Substitutions in a minibinder against the Dixin calponin-homology domain

The target was the calponin-homology (CH) domain of human Dixin.

Target sequence: EQQLQAYVAWVNAQLKKRPAVKPVQDLRQDLRDGVILAYLIEIVAGEKLSGVQLSPGNQQEMKNNVEKVLQFVASKKIRMHQTSAKDIVDGNLKSIMRLVLALAAHFK

Starting binder sequence: QEYVYRFLFTYEDENNSVEFEIFLTSEQIDALLYGSEGEAERVFDEVLEIAEKKIKEAGVEDEEEVFEHFQMVFIIQLEELEELLNQ

Here is the predicted structure of the unmutated complex.
Amino acid sequence: EQQLQAYVAWVNAQLKKRPAVKPVQDLRQDLRDGVILAYLIEIVAGEKLSGVQLSPGNQQEMKNNVEKVLQFVASKKIRMHQTSAKDIVDGNLKSIMRLVLALAAHFK
Amino acid sequence: QEYVYRFLFTYEDENNSVEFEIFLTSEQIDALLYGSEGEAERVFDEVLEIAEKKIKEAGVEDEEEVFEHFQMVFIIQLEELEELLNQ
Repeated sequence: EQQLQAYVAWVNAQLKKRPAVKPVQDLRQDLRDGVILAYLIEIVAGEKLSGVQLSPGNQQEMKNNVEKVLQFVASKKIRMHQTSAKDIVDGNLKSIMRLVLALAAHFK
Repeated sequence: QEYVYRFLFTYEDENNSVEFEIFLTSEQIDALLYGSEGEAERVFDEVLEIAEKKIKEAGVEDEEEVFEHFQMVFIIQLEELEELLNQ
């Protein structure tokens, strides 16, 4: 719980740099569809992910988004625990937090 | 030589209470905030190594979880420091 507040604060500090993005309130629920993660990558890495569906209508579209995020992470050789797109889409909080931390630590 | 920045880390949950300080020199702060990617990474890893040792010595129940929390808090602290210095 104490950890969660730090993660939300960091994410929202980054999102403020991008206009018209609403702050995250629930890290687990708000990051499941991969869209916020793609925004974070664009902000911290300066690279836009191609093919991300900004309004995914089903779990497969969410999973496709997250897979593009994980492909980016792998392409940059970012140090991270193994995480599947399914874990993120299913809302596994620890997996989501580890992915956020990996981005924050790599691009600090 | 002399440390110019004191980072106080605290962590408390149902089973754990840990508190320690890490002191950074001006050279380390410059490397973290304004150094090349390699210089910043080197100093960041040095800080993580110190923190990992201190967490292990504290005997906490879940060292990895506390260490991950440390990393996020330290990153936030660095960003806040950079903003302060750029005002």

All structures and outcomes were computed rather than measured, so every statement about binding is a prediction.

(1) The first variant carried M72L+E79L on the starting design, which served as the initial template, and was expected to be a far weaker binder. Both positions lay on binder helix 3. In the template, M72 sat among target A6, Y7, W10, V100, L101 and A104, while E79 hydrogen-bonded to target W10 and Q14. The variant could not be placed reliably on the target. Branched leucine may have fitted the hydrophobic pocket less well than flexible methionine, and it could not supply the hydrogen bonds at 79, but these effects were not separated.

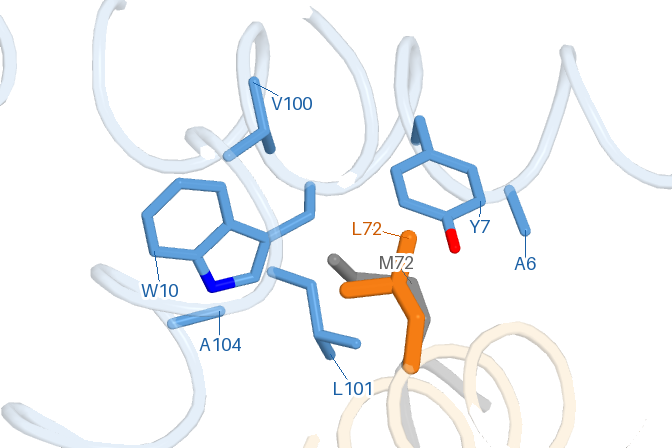
M72L among target A6, Y7, W10, V100, L101 and A104, with the old side chain in gray, the new one in orange and target residues in blue. Each close-up shows one of several predicted models, with close polar atoms joined by dashes; the description keeps to bonds found in a majority of the models.

(2) E68I+H69S+M72W, all on helix 3, was also expected to give a much weaker binder. Binder E68 had formed a salt bridge with target R98 and rested against L101, and binder H69 had lain against target Q2 and Q3. No dependable binding mode emerged for the variant. Isoleucine removed the charge, serine offered less surface, and tryptophan may have been too bulky for the methionine pocket; any of these could have contributed.

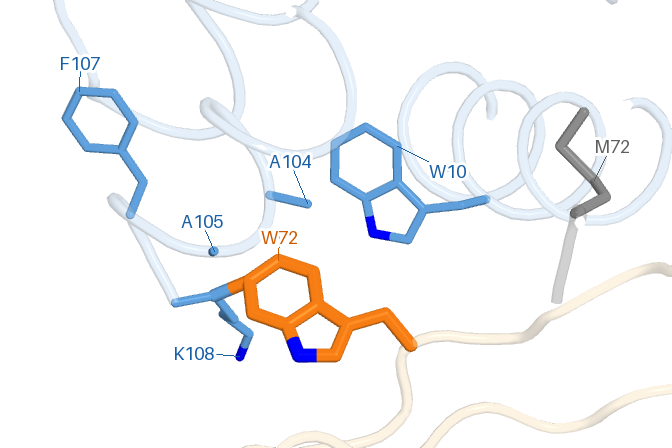
M72W with target W10, A104, A105, F107 and K108, the old binder superimposed on the new pose.

(3) With E65S+I75M+E79F, again on helix 3, the design was expected to bind far more weakly than the template. Binder E65 had contacted target Q3, and I75 had covered target A104 and A105. The new complex was too uncertain for its contacts to be interpreted. Phenylalanine could not reproduce the hydrogen bonds of E79, and the small target alanines may have suited compact isoleucine better than a longer side chain.

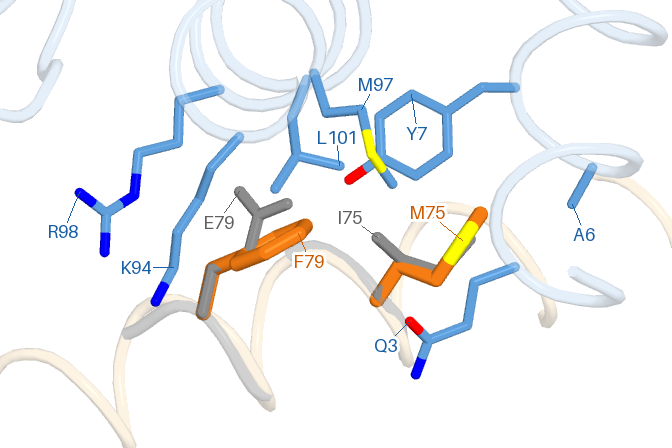
E79F and I75M with target Q3, A6, Y7, K94, M97, R98 and L101, the old binder overlaid on the new pose.

(4) T10A+F44W+E64W altered strand 1, helix 2 and helix 3, respectively, and a far weaker binder was expected. Binder T10 had only grazed target Q2, whereas F44 had packed against target A105 and K108. Binder E64 had made a hydrogen bond to target H81 and a salt bridge to R98. The variant had no well-defined position on the target, possibly because the larger rings crowded the interface or because the polar contacts of E64 were removed.

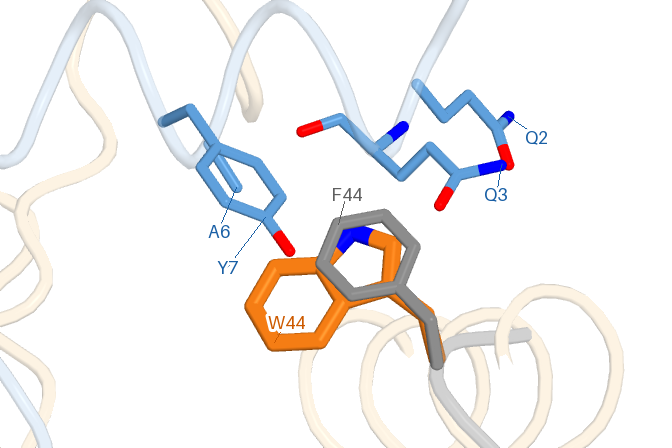
F44W with target Q2, Q3, A6 and Y7, the old binder aligned to the new pose.

(5) The variant Y3I+E65D was expected to be a much weaker binder. Binder position 3, in a loop, made no lasting target contact with either side chain. On helix 3, the shorter D65 left target Q3 and formed a salt bridge with target K94. Some new packing appeared elsewhere, but binder E64 lost its salt bridge to target R98, E12 its backbone hydrogen bond to target Q2, and F44 its contact with target K108. The new ion pair apparently did not compensate for this wider rearrangement.

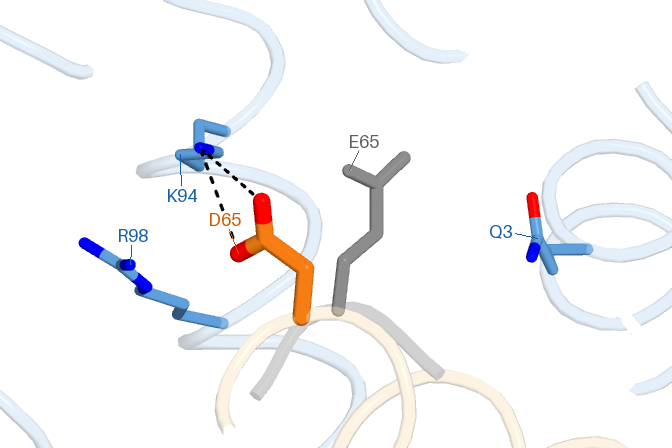
E65D with target Q3, K94 and R98.

(6) E37Q+H69Y was expected to produce a stronger binder, and this variant replaced the starting design as the template. On helix 3, Y69 kept the contacts of histidine with target Q2 and Q3 and extended to A6. On helix 2, Q37 brushed target H106, where glutamate had made no persistent contact. Binder M72 no longer packed against target A104. The larger aromatic ring plausibly covered more of the target helix, although its contribution was not isolated from that of E37Q.

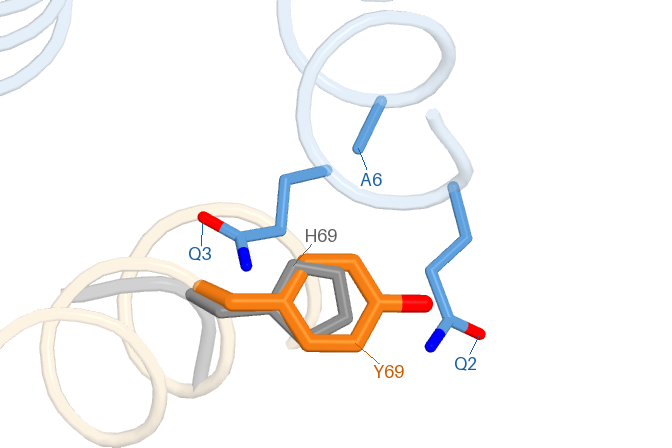
H69Y beside target Q2, Q3 and A6.

(7) Adding A40S+E41M+L84E again gave a design expected to be a stronger binder, and all three substitutions were carried forward. On helix 2, A40 had been in marginal contact with target K108, and S40 hydrogen-bonded to it. M41 lightly touched target R79, A105, H106 and K108, whereas E41 had no steady partner in the template. Position 84, on helix 3, stayed out of contact. Binder Q37 also gained a hydrogen bond to the backbone of target H106, suggesting that helix 2 had become better anchored to the end of the domain.

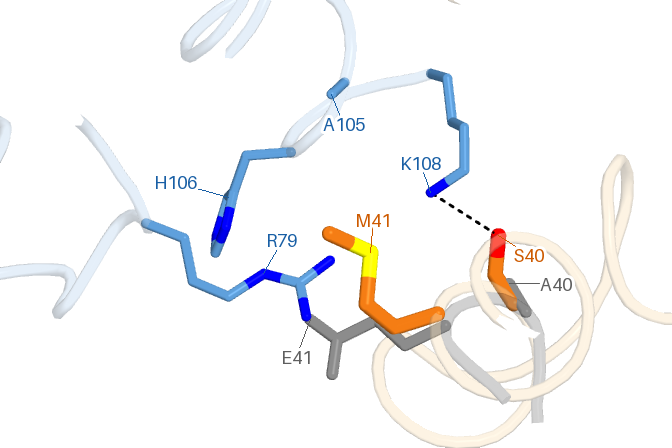
E41M and A40S with target R79, A105, H106 and K108.

(8) A variant with S40Y+F44Q, both on helix 2, was expected to be a weaker binder. Y40 packed against target K108 in place of the serine hydrogen bond, and both new residues hydrogen-bonded to the backbone of target A105. However, the packing of F44 on target A105 and K108 disappeared, and binder Y69 lost target A6. The added hydrogen bonds may have been worth less than the aromatic packing, since polar groups must give up water to form them.

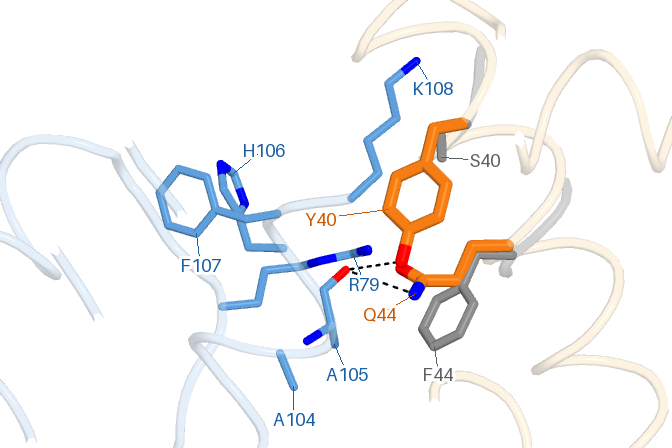
S40Y and F44Q with target R79 and the segment from A104 to K108.

(9) The helix 3 substitutions E64L+I75L+E79Y were expected to make a far weaker binder. L64 only skimmed target R98, without the salt bridge or the hydrogen bond to target H81. L75 retained target A104 and A105 and reached K108, which binder F44 no longer contacted. Y79 lay against target A13 and K17 instead of bonding to W10 and Q14. Because packing at 75 was preserved, the loss of the glutamates was the likelier cause.

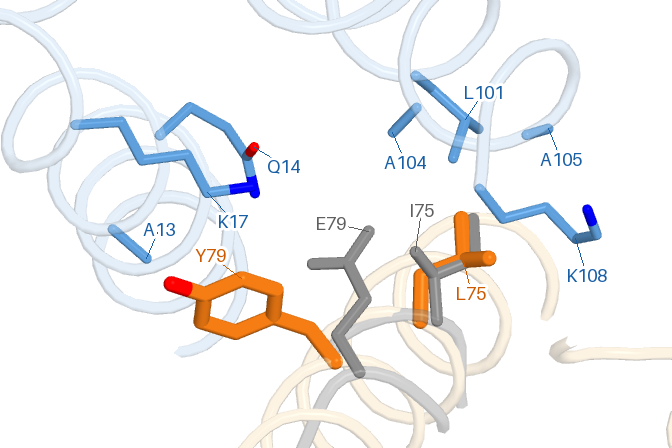
I75L and E79Y with target A13, Q14, K17, L101, A104, A105 and K108.

(10) For T10S+N16D+E79D, the expectation was a probably weaker binder, and the template was kept. D79 made only faint contact with target W10 and Q14, consistent with aspartate keeping the charge but lacking the reach for the hydrogen bonds. In the binder strands, S10 grazed target Q2 and position 16 remained unengaged. Binder E68 gained a salt bridge to target K94, while Q37 lost its bond to the backbone of target H106.

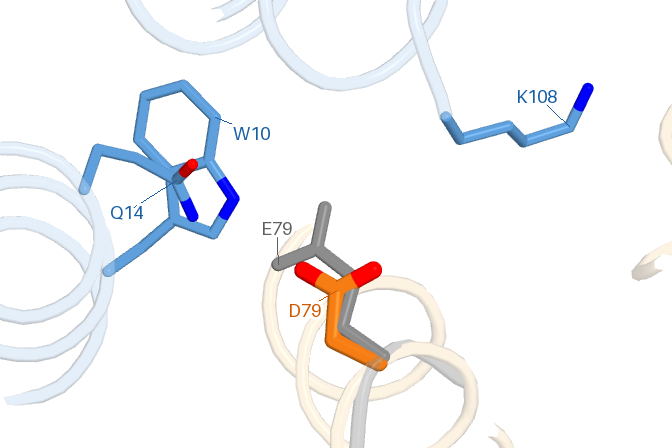
E79D with target W10, Q14 and K108.

(11) M41Q+Y69H was expected to bind about as well as the template and was not adopted. Restoring histidine at 69 gave up the contact with target A6, although binder Y11 now engaged target Q3. Q41 took over hydrogen bonding to target K108 from S40. Binder Q37 lost its bond to the target H106 backbone, and F44 its packing on target A105. Gains and losses may have balanced, and tyrosine at 69 appeared dispensable in this setting.

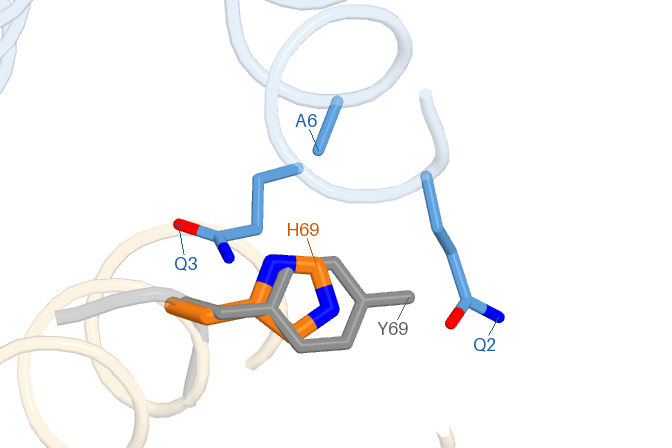
Y69H beside target Q2, Q3 and A6.

(12) E2N+L8P+T10S, in a binder loop and strand 1, was expected to be a slightly stronger binder and became the template. Binder positions 2 and 8 had no stable target contact before or after, and S10 only just reached target Q2. The contacts did not explain the small gain.

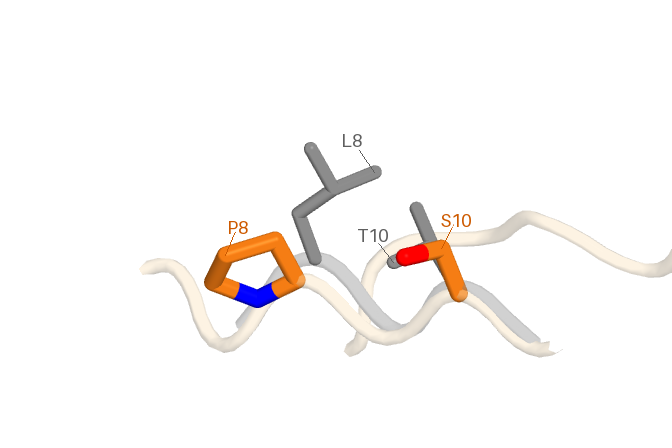
T10S and L8P, with no target residue near enough to be drawn.

(13) Introducing Y11N+M72E was expected to yield a far weaker binder. In the template, Y11 on strand 1 had leaned on target Q2, and M72 had nestled against target A6, Y7, W10 and L101. No trustworthy arrangement of the complex was obtained. Burying a carboxylate in that nonpolar pocket would probably be costly, and the result agreed with the other variants lacking M72, though none changed that position alone.

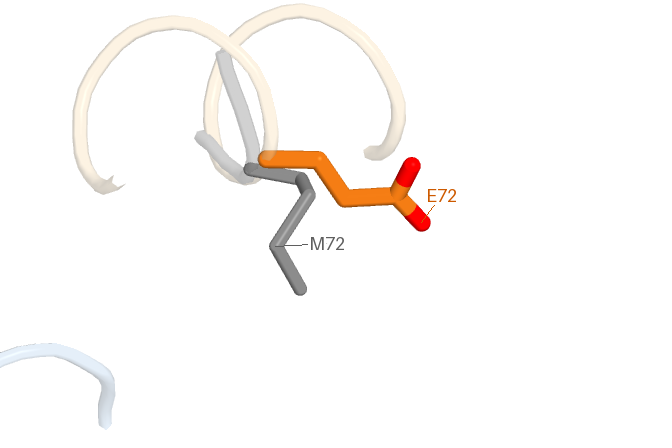
M72E, with the old binder superimposed on the new pose and no target residue within drawing range.

(14) With E64Q+Y69N on helix 3, a weaker binder was expected. Q64, similar in size to glutamate but uncharged, kept only glancing contact with target H81 and R98. In this template Y69 had hydrogen-bonded to target Q2 and covered Q2, Q3 and A6, whereas N69 bonded only to the Q3 backbone. Binder Q37 also lost its hold on target H106. New contacts, including a salt bridge from binder E65 to target K94, seemingly could not offset the missing charge and ring.

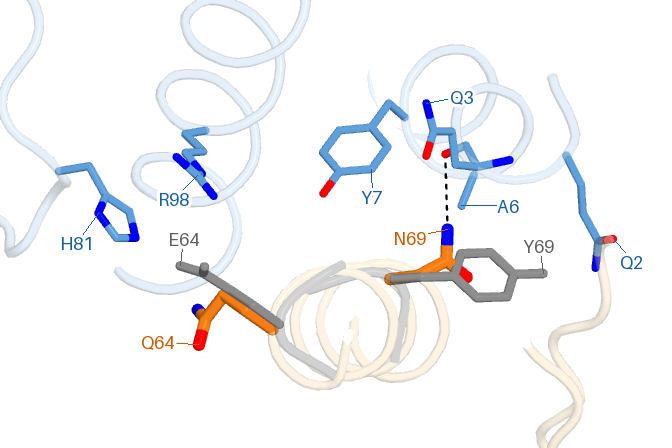
Y69N and E64Q with target Q2, Q3, A6, Y7, H81 and R98.

The best design was variant 12, which carried E2N+L8P+T10S+E37Q+A40S+E41M+H69Y+L84E and was expected to be a far stronger binder than the starting design.

Final binder sequence: QNYVYRFPFSYEDENNSVEFEIFLTSEQIDALLYGSQGESMRVFDEVLEIAEKKIKEAGVEDEEEVFEYFQMVFIIQLEELEEELNQ

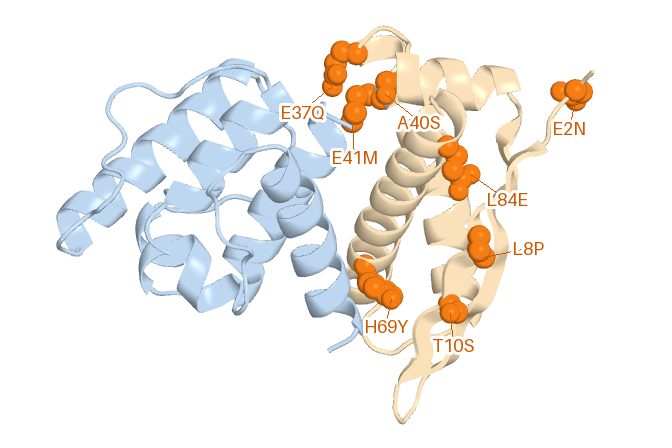
The final complex, with the target in pale blue, the binder in pale orange and side chains that differ from the start as orange spheres.

The predictions favored an interface carried by binder helix 3, with a hydrophobic center flanked by glutamates. At the center, methionine at 72 fitted against target A6, Y7, W10 and L101, supported by I75 on target A104 and A105 and I76 on target A6 and W10. On one side, E64 engaged target H81 and R98, and E68 also paired with R98; on the other, E79 reached target W10 and Q14. An aromatic residue at 69, tyrosine or histidine, suited target Q2 and Q3. On helix 2, the favored combination was phenylalanine at 44 against target A105 and K108, with neutral polar Q37 and S40 bonding to target H106 and K108, and D45 pairing with target R79.

The predictions disfavored variants that replaced M72 or F44, removed the charge at 64, or placed a shorter or more hydrophobic side chain at 79. Extra hydrogen bonds or a salt bridge to target K94 did not rescue designs that had lost established contacts. Because every variant combined substitutions, these preferences for individual positions remained inferences.